# Tuning a nanobody against a DUF2625 protein

The target was a DUF2625 domain-containing protein from Myxococcota: MPVSREDGQRTLESLQVSTRSPMGALAFHTGGLLVDHGWLRILGGGCDEFPRALDRWNHVGATPRCHHGLLIADDLVGGFFAWFREPRTIHYLAPDTLEWEDLGFGYTDWLRWTFTEAFRTFASDFRWDGWEKEVPRADQALGIYPPLFTEKSHISKRARRAVPIDEVWLLINQFADQLRTE

The starting binder was a nanobody (VHH): QVQLVESGGGVVQTGDSLMLSCTVSGHTSSIKSVGWFRQTPRKQREFVAAIIEFGDRPIYGNSVKGRFTVSRDNAKNMVYLRMNSLKPEDTAVYFCAVLADYYPRYAKEDAYDYWGQGTQVTVSS

Modelled complex:
Amino acid sequence: MPVSREDGQRTLESLQVSTRSPMGALAFHTGGLLVDHGWLRILGGGCDEFPRALDRWNHVGATPRCHHGLLIADDLVGGFFAWFREPRTIHYLAPDTLEWEDLGFGYTDWLRWTFTEAFRTFASDFRWDGWEKEVPRADQALGIYPPLFTEKSHISKRARRAVPIDEVWLLINQFADQLRTE
Amino acid sequence: QVQLVESGGGVVQTGDSLMLSCTVSGHTSSIKSVGWFRQTPRKQREFVAAIIEFGDRPIYGNSVKGRFTVSRDNAKNMVYLRMNSLKPEDTAVYFCAVLADYYPRYAKEDAYDYWGQGTQVTVSS
């Protein structure tokens, strides 16, 4: 997806990265990537079709949205990918466990993995027949009721509707906090 | 057809160290991630640690972080779990397992295709 030069440059400067890194190149040259028919949304410099930028979504320069590191992507079912500061690997906040799961990848290896059949196998655990027809805009994900971490029913039997991604982020963290206090 | 055999279990005292070994054999064309799980009576298997195929990076469960280390010797097809500062709560049957192809849900037991028979570790108070 195309990105304006101004937005790409702003994103690089805010993140203090260069185009020699894969993340810097992605942010400078693209508005973001839609992977596997829009299942996965990888953040970049932002554009009309992907109206979230890496730096602005993460609140770079202010109180961070994610205290573990940089949110780099999310998926249709409200899973979030973050590049943690410690350890320096990609973690997945899984909507079925509400735990940050260390995937063991650095950013470059993680990015390559998202383009492989292996990623599709990983994603398939959360899919249902016809999911491609339910893909919302890149700044939305599906709100799922009952939530995936509760009942064992298959996702095909749950109610699903498009919800702004910032609301999904807020809600999944509220649920995770509630479970930890029990 | 992958086979796993754990060894090195036994009876030790609180505060002792022990090293478990997992021999991974069978038909595989690539290095795979290996996880360690443990089970006590009446409980589900608990994730202990894993060593990831990418860069041999370790992942640890919260209850063992800082006390256990996992490592691999690819030339010998061996994975090791070094357990330091053992507690009675570490008493369990320890299993090694091989992760399903490219399924990086390392702490989920149903993500693992092949399991060893287990080795008993008993930590006396």

The target site combined loops (including Pro87, Thr89, Asp96 and Leu103 through Phe105), strands (including Glu101 and Asp102) and helices (including Asp109, Trp113, Ala118, Thr121, Phe122 and Asp125).

All structures and outcomes here were computed, and none was confirmed by experiment. Each trial was compared with the parent sequence, meaning the best design up to that point. Numbering runs sequentially along each chain and follows no antibody scheme.

## Trial 1: Arg105 to His

Binder Arg105, in CDR3, became His. The starting nanobody could not be placed reliably on the target, so none of its residues had assignable contacts. The replacement was a predicted loss, and the placement stayed too uncertain to suggest why.

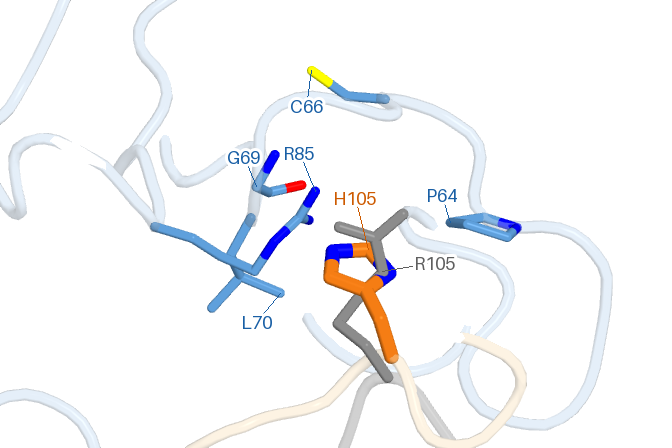
Arg105 to His, with the old binder laid onto the new pose, shows the old side chain in gray, the new in orange, and target Pro64, Cys66, Leu70 and Arg85 in blue. The close-ups each come from a single predicted structure, whose polar contacts are dashed; some don't hold up in repeat predictions, and the text doesn't count them.

## Trial 2: Ile59 to Leu, Tyr103 to Leu

Leucine replaced both binder Ile59 in CDR2 and Tyr103 in CDR3, neither of which had a known partner. The pair was computed to be unfavorable. No dependable pose emerged, and the two effects could not be separated.

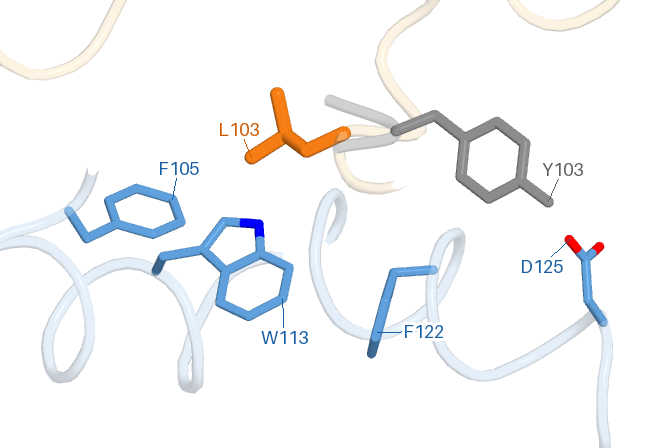
Tyr103 to Leu is shown with target Phe105, Trp113, Phe122 and Asp125.

## Trial 3: Arg105 to Thr, Tyr106 to Thr

The binder's CDR3 neighbors Arg105 and Tyr106 both became threonine. This was predicted to impair binding. A positive charge and an aromatic ring were removed together, but the unsettled pose could not show which mattered.

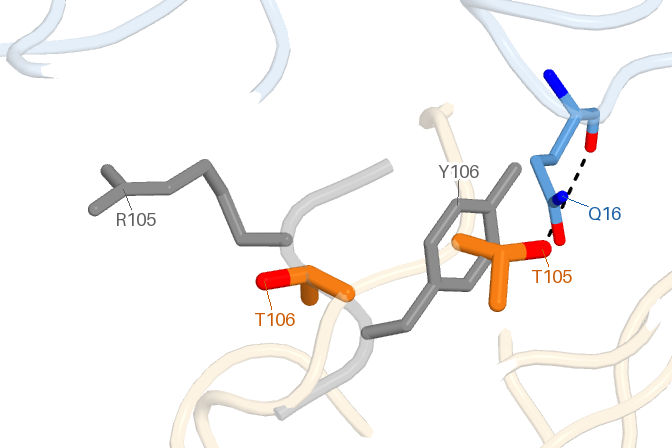
Arg105 to Thr and Tyr106 to Thr appear with target Gln16, with the old binder overlaid on the new pose.

## Trial 4: Pro104 to Asp, Tyr106 to His

In the same binder loop, Pro104 became Asp and Tyr106 became His. The result was a predicted loss. Removing proline can loosen a loop, although there were no trustworthy contacts to support that explanation.

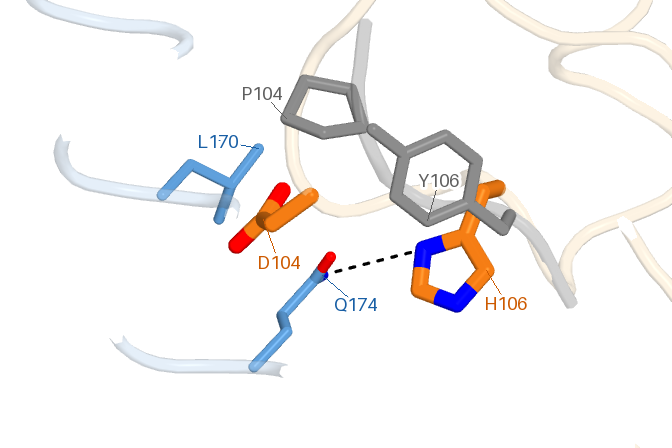
Pro104 to Asp and Tyr106 to His appear with target Leu170 and Gln174, with the old binder laid onto the new pose.

## Trial 5: Arg105 to Tyr

Binder Arg105 became Tyr, exchanging a flexible cation for a neutral aromatic ring. The replacement was computed to be unfavorable. As with histidine, the missing charge may have mattered, but the binding geometry remained unresolved.

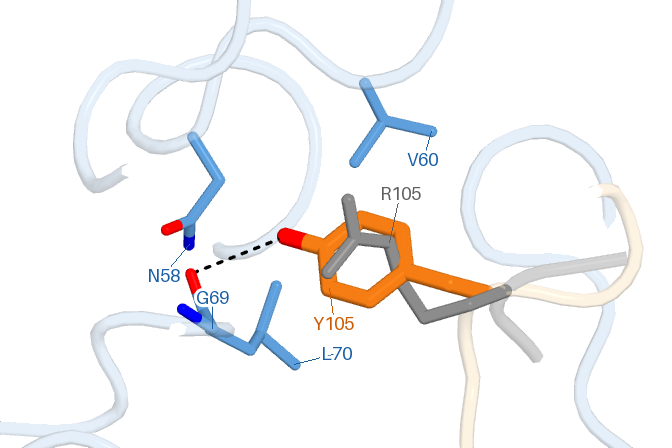
Arg105 to Tyr is drawn with target Asn58, Val60, Gly69 and Leu70, with the old binder superimposed on the new pose.

## Trial 6: Ile59 to Arg

A long, charged arginine replaced the branched, hydrophobic Ile59 in the binder's CDR2. This was predicted to impair binding. Neither version had a credible pose from which to infer a cause.

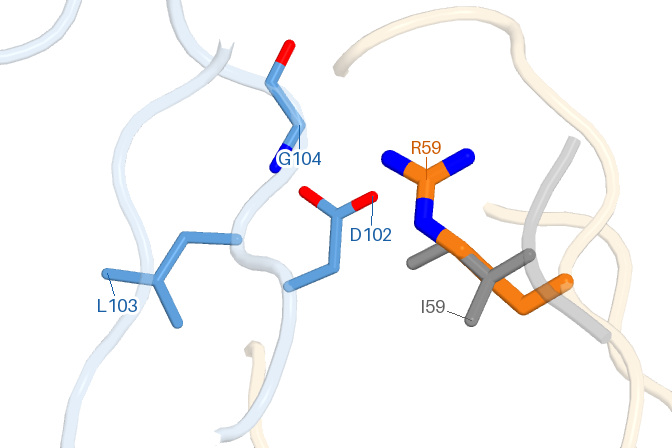
Ile59 to Arg is shown with target Asp102, Leu103 and Gly104.

## Trial 7: Pro104 to Phe, Arg105 to Asn

Binder Pro104 became a bulky phenylalanine, and Arg105 a short, neutral asparagine. Together they gave a predicted loss. The nanobody's position was still uncertain, leaving the result unexplained.

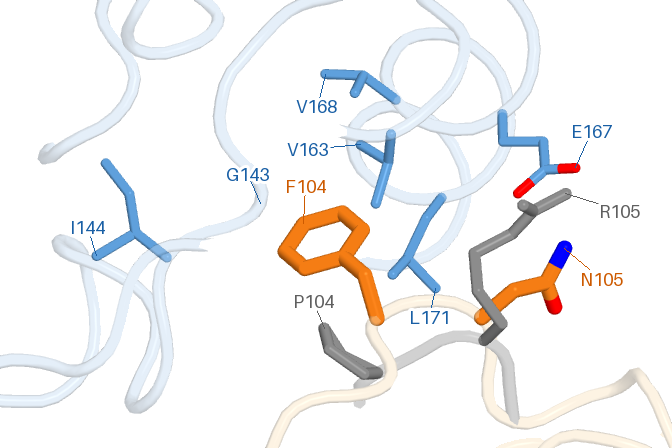
Pro104 to Phe and Arg105 to Asn appear with target Ile144, Val163, Glu167 and Leu171, with the old binder overlaid on the new pose.

## Trial 8: Tyr103 to Ile

Binder Tyr103 alone was changed, to isoleucine. The change was computed to be unfavorable. That suggested some value in tyrosine's ring or hydroxyl, though no contacts could be assigned to either residue.

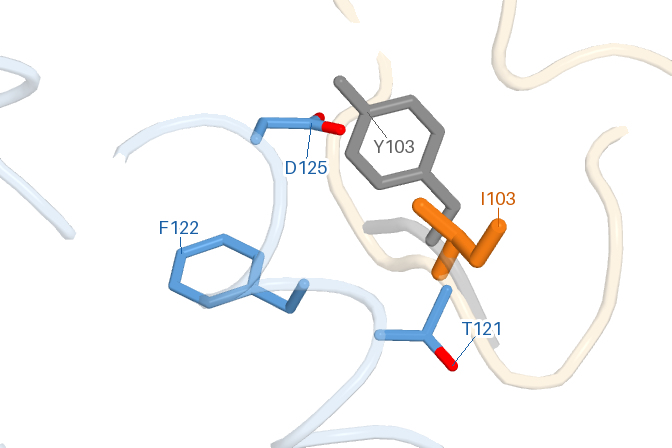
Tyr103 to Ile is drawn with target Thr121, Phe122 and Asp125.

## Trial 9: Arg57 to Gln, Ile59 to His

In the binder's CDR2, Arg57 became Gln and Ile59 became His. A predicted loss followed. With the pose still undefined, neither replacement could be singled out as the cause.

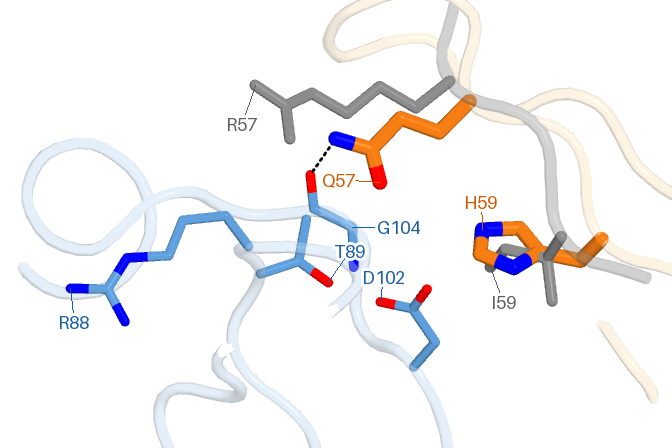
Arg57 to Gln and Ile59 to His are shown with target Arg88, Thr89, Asp102 and Gly104.

## Trial 10: Phe54 to Ile, Arg105 to Phe

Binder Phe54 in CDR2 became Ile, while Arg105 in CDR3 became Phe. The combination was predicted to impair binding and offered no reliable contacts to interpret. The starting nanobody remained the parent sequence.

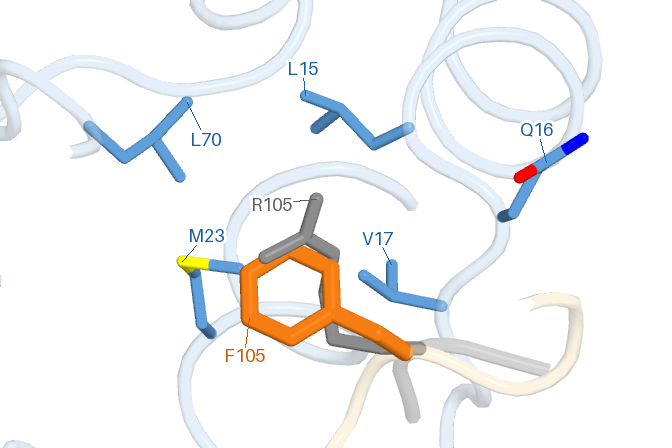
Arg105 to Phe appears with target Leu15, Gln16, Val17, Met23 and Leu70, with the old binder laid onto the new pose.

## Trial 11: Arg57 to His

Binder Arg57 in CDR2, which had no established partner, became histidine. This was a large predicted gain, and the variant became the parent sequence.

The nanobody now had a defined pose, in which His57 rested against target Pro87 and Thr89 and hydrogen bonded to target Asp102. A compact ring able to pack and hydrogen bond at once probably suited this spot better than a long arginine. Removing arginine had not been enough in trial 9, although glutamine was tested there alongside another replacement.

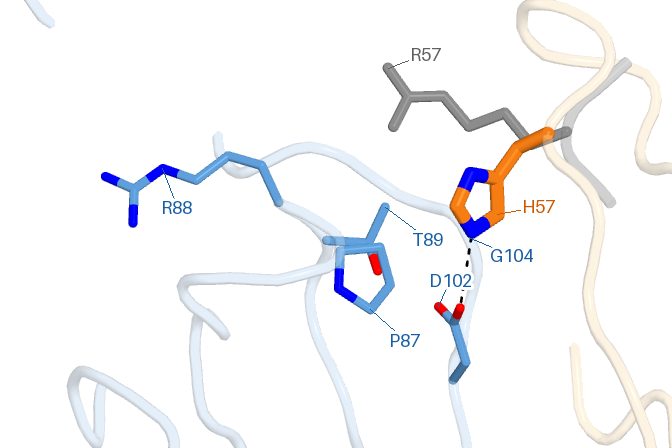
Arg57 to His is shown with target Pro87, Arg88, Thr89, Asp102 and Gly104.

## Trial 12: Tyr103 to Phe, Tyr106 to His

In CDR3, binder Tyr103 became Phe and Tyr106 became His. Tyr103 had lain against target Thr121, Phe122 and Asp125, hydrogen bonding to the aspartate. Tyr106 had contacted target Asp102 and Leu103, with a hydrogen bond to the leucine's backbone.

The pair was computed to be unfavorable and was dropped. Binder Phe103 still met target Thr121 and Phe122 but lost Asp125, while His106 kept only the packing against target Leu103. The missing hydrogen bonds were a plausible cause, with each replacement's share unknown.

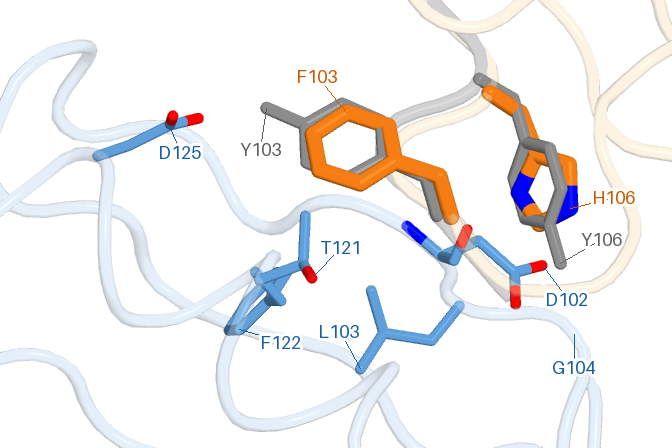
Tyr103 to Phe and Tyr106 to His appear with target Asp102, Leu103, Thr121, Phe122 and Asp125.

## Trial 13: Gly55 to Asn

Binder Gly55 in CDR2, which had made no consistent contact with the target, became asparagine. This was predicted to improve binding and was carried forward.

Asn55 formed a hydrogen bond to the backbone of target Gly104. The gain likely came from giving a previously unengaged position a polar attachment to this target loop.

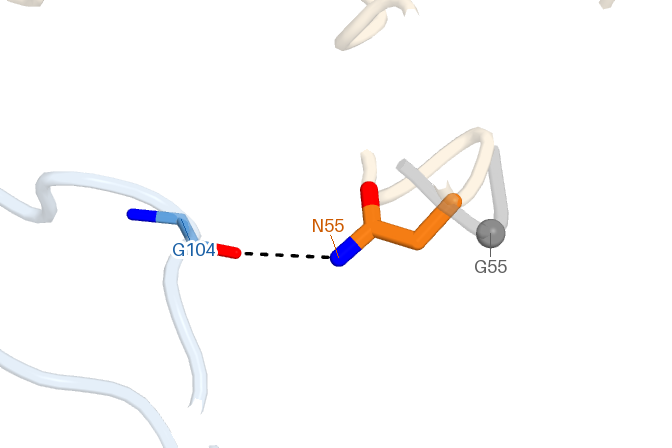
Gly55 to Asn is drawn with target Gly104.

## Trial 14: Tyr103 to His, Ala111 to Asn

Binder Tyr103 became His and Ala111 became Asn, both in CDR3. In this parent sequence, Tyr103 had touched target Phe122 and Asp125 and hydrogen bonded to the latter, while Ala111 had no lasting target contact.

The pair was computed to be favorable, and both were kept. His103 preserved the bond to target Asp125 and sat against Thr121 and Phe122, whereas Asn111 found no steady partner. Histidine, like tyrosine, offers a ring with a hydrogen bond donor, which the Leu, Ile and Phe side chains tried here lacked. That may explain its fit, but an indirect contribution from Asn111 could not be excluded.

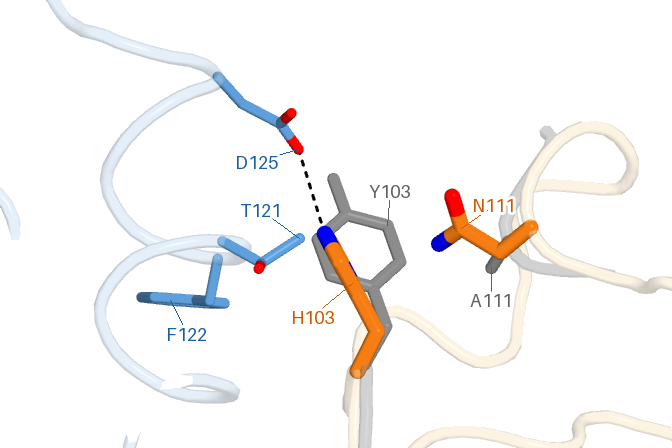
Tyr103 to His and Ala111 to Asn are shown with target Thr121, Phe122 and Asp125.

## Trial 15: Ile52 to Glu, Phe54 to Met

In CDR2, binder Ile52 became Glu and Phe54 became Met. Ile52 had covered target Gly104, and Phe54 had leaned against target Phe105 and Asp109.

The result was a large predicted loss, so the parent sequence stood. Glu52 only grazed target Leu103 and Gly104, and Met54 held no stable contact. Elsewhere, binder Asn55 lost its bond to target Gly104, the backbone of binder Tyr102 lost its bond to target Trp113, and binder His103 left target Thr121. Adding a carboxylate at an already acidic site, removing an aromatic ring, or both may have unseated the wider interface.

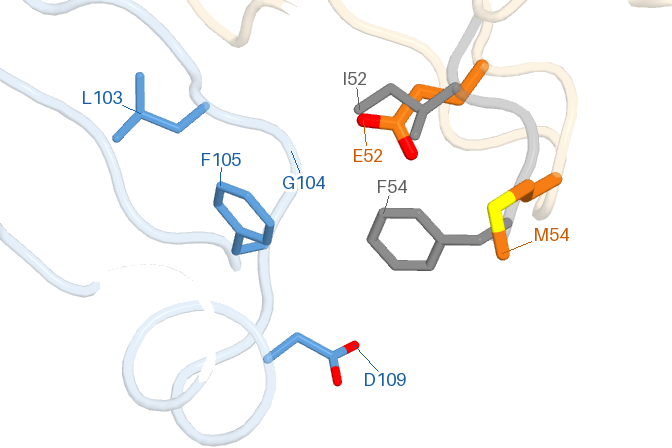
Ile52 to Glu and Phe54 to Met appear with target Leu103, Gly104, Phe105 and Asp109.

## Trial 16: Asp101 to Thr, Tyr102 to Phe

In CDR3, binder Asp101 became Thr and Tyr102 became Phe. Asp101 had just brushed target Ala118, and Tyr102 had hydrogen bonded through its backbone to target Trp113.

The pair was predicted to improve binding and was retained. Binder Phe102 nestled against target Phe105 and Ala118, while Thr101 had no persistent contact. Binder His103 lost its contact with target Thr121, and Tyr106 lost its bond to the backbone of target Leu103. Better hydrophobic packing, less negative charge near an acidic surface, or both presumably outweighed those losses.

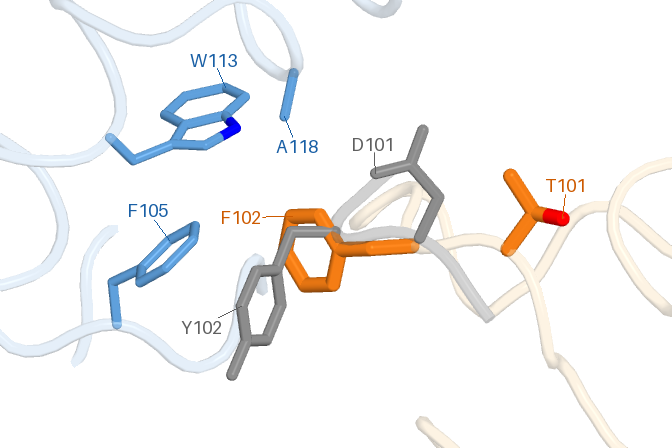
Tyr102 to Phe and Asp101 to Thr are drawn with target Phe105, Trp113 and Ala118.

## The best design

Trial 16 gave the best sequence overall: QVQLVESGGGVVQTGDSLMLSCTVSGHTSSIKSVGWFRQTPRKQREFVAAIIEFNDHPIYGNSVKGRFTVSRDNAKNMVYLRMNSLKPEDTAVYFCAVLATFHPRYAKEDNYDYWGQGTQVTVSS

It carried Gly55 to Asn, Arg57 to His, Asp101 to Thr, Tyr102 to Phe, Tyr103 to His and Ala111 to Asn. Together these gave a large predicted gain over the start and a confidently modelled interface.

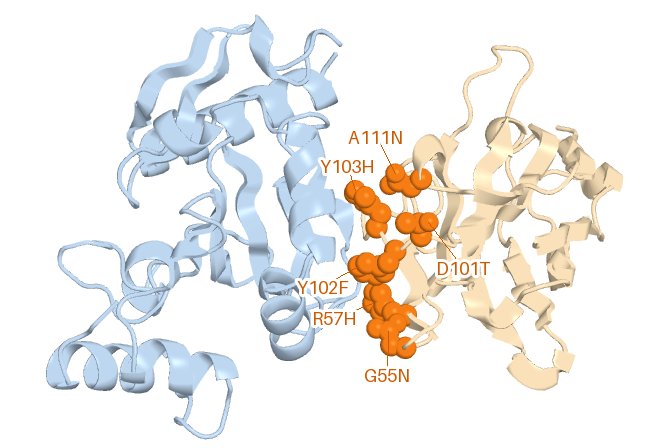
The final complex shows the target in pale blue and the binder in pale orange, with side chains that differ from the start as orange spheres.

## What this target wants from a binder

In CDR2, the predictions favored histidine at position 57, the clearest single gain, packing against target Pro87, Thr89 and Gly104 and hydrogen bonding to Asp102. They also favored asparagine at 55, bonded to the target Gly104 backbone. Hydrophobic binder residues Ile52, Phe54 and Ile59 rested on target Gly104, Phe105 and Asp102, respectively.

In CDR3, the favored design met the target's hydrophobic patch with rings. Binder Phe102 contacted target Phe105 and Ala118, binder Pro104 sat among target Leu103, Phe105, Trp113 and Phe122, and binder Tyr106 lay on target Leu103. Position 103 appeared to need a ring that could meet target Phe122 while hydrogen bonding to Asp125. Positive charges complemented the acidic residues, with salt bridges from binder Arg105 to target Asp96 and Glu101, and from binder Lys108 to target Asp96.

The predictions argued against replacing binder Arg105 or Ile59, putting a nonpolar side chain at 103, and especially combining Glu52 with Met54. Replacing binder Pro104 or Tyr106 also looked unfavorable, though that evidence came only from paired replacements.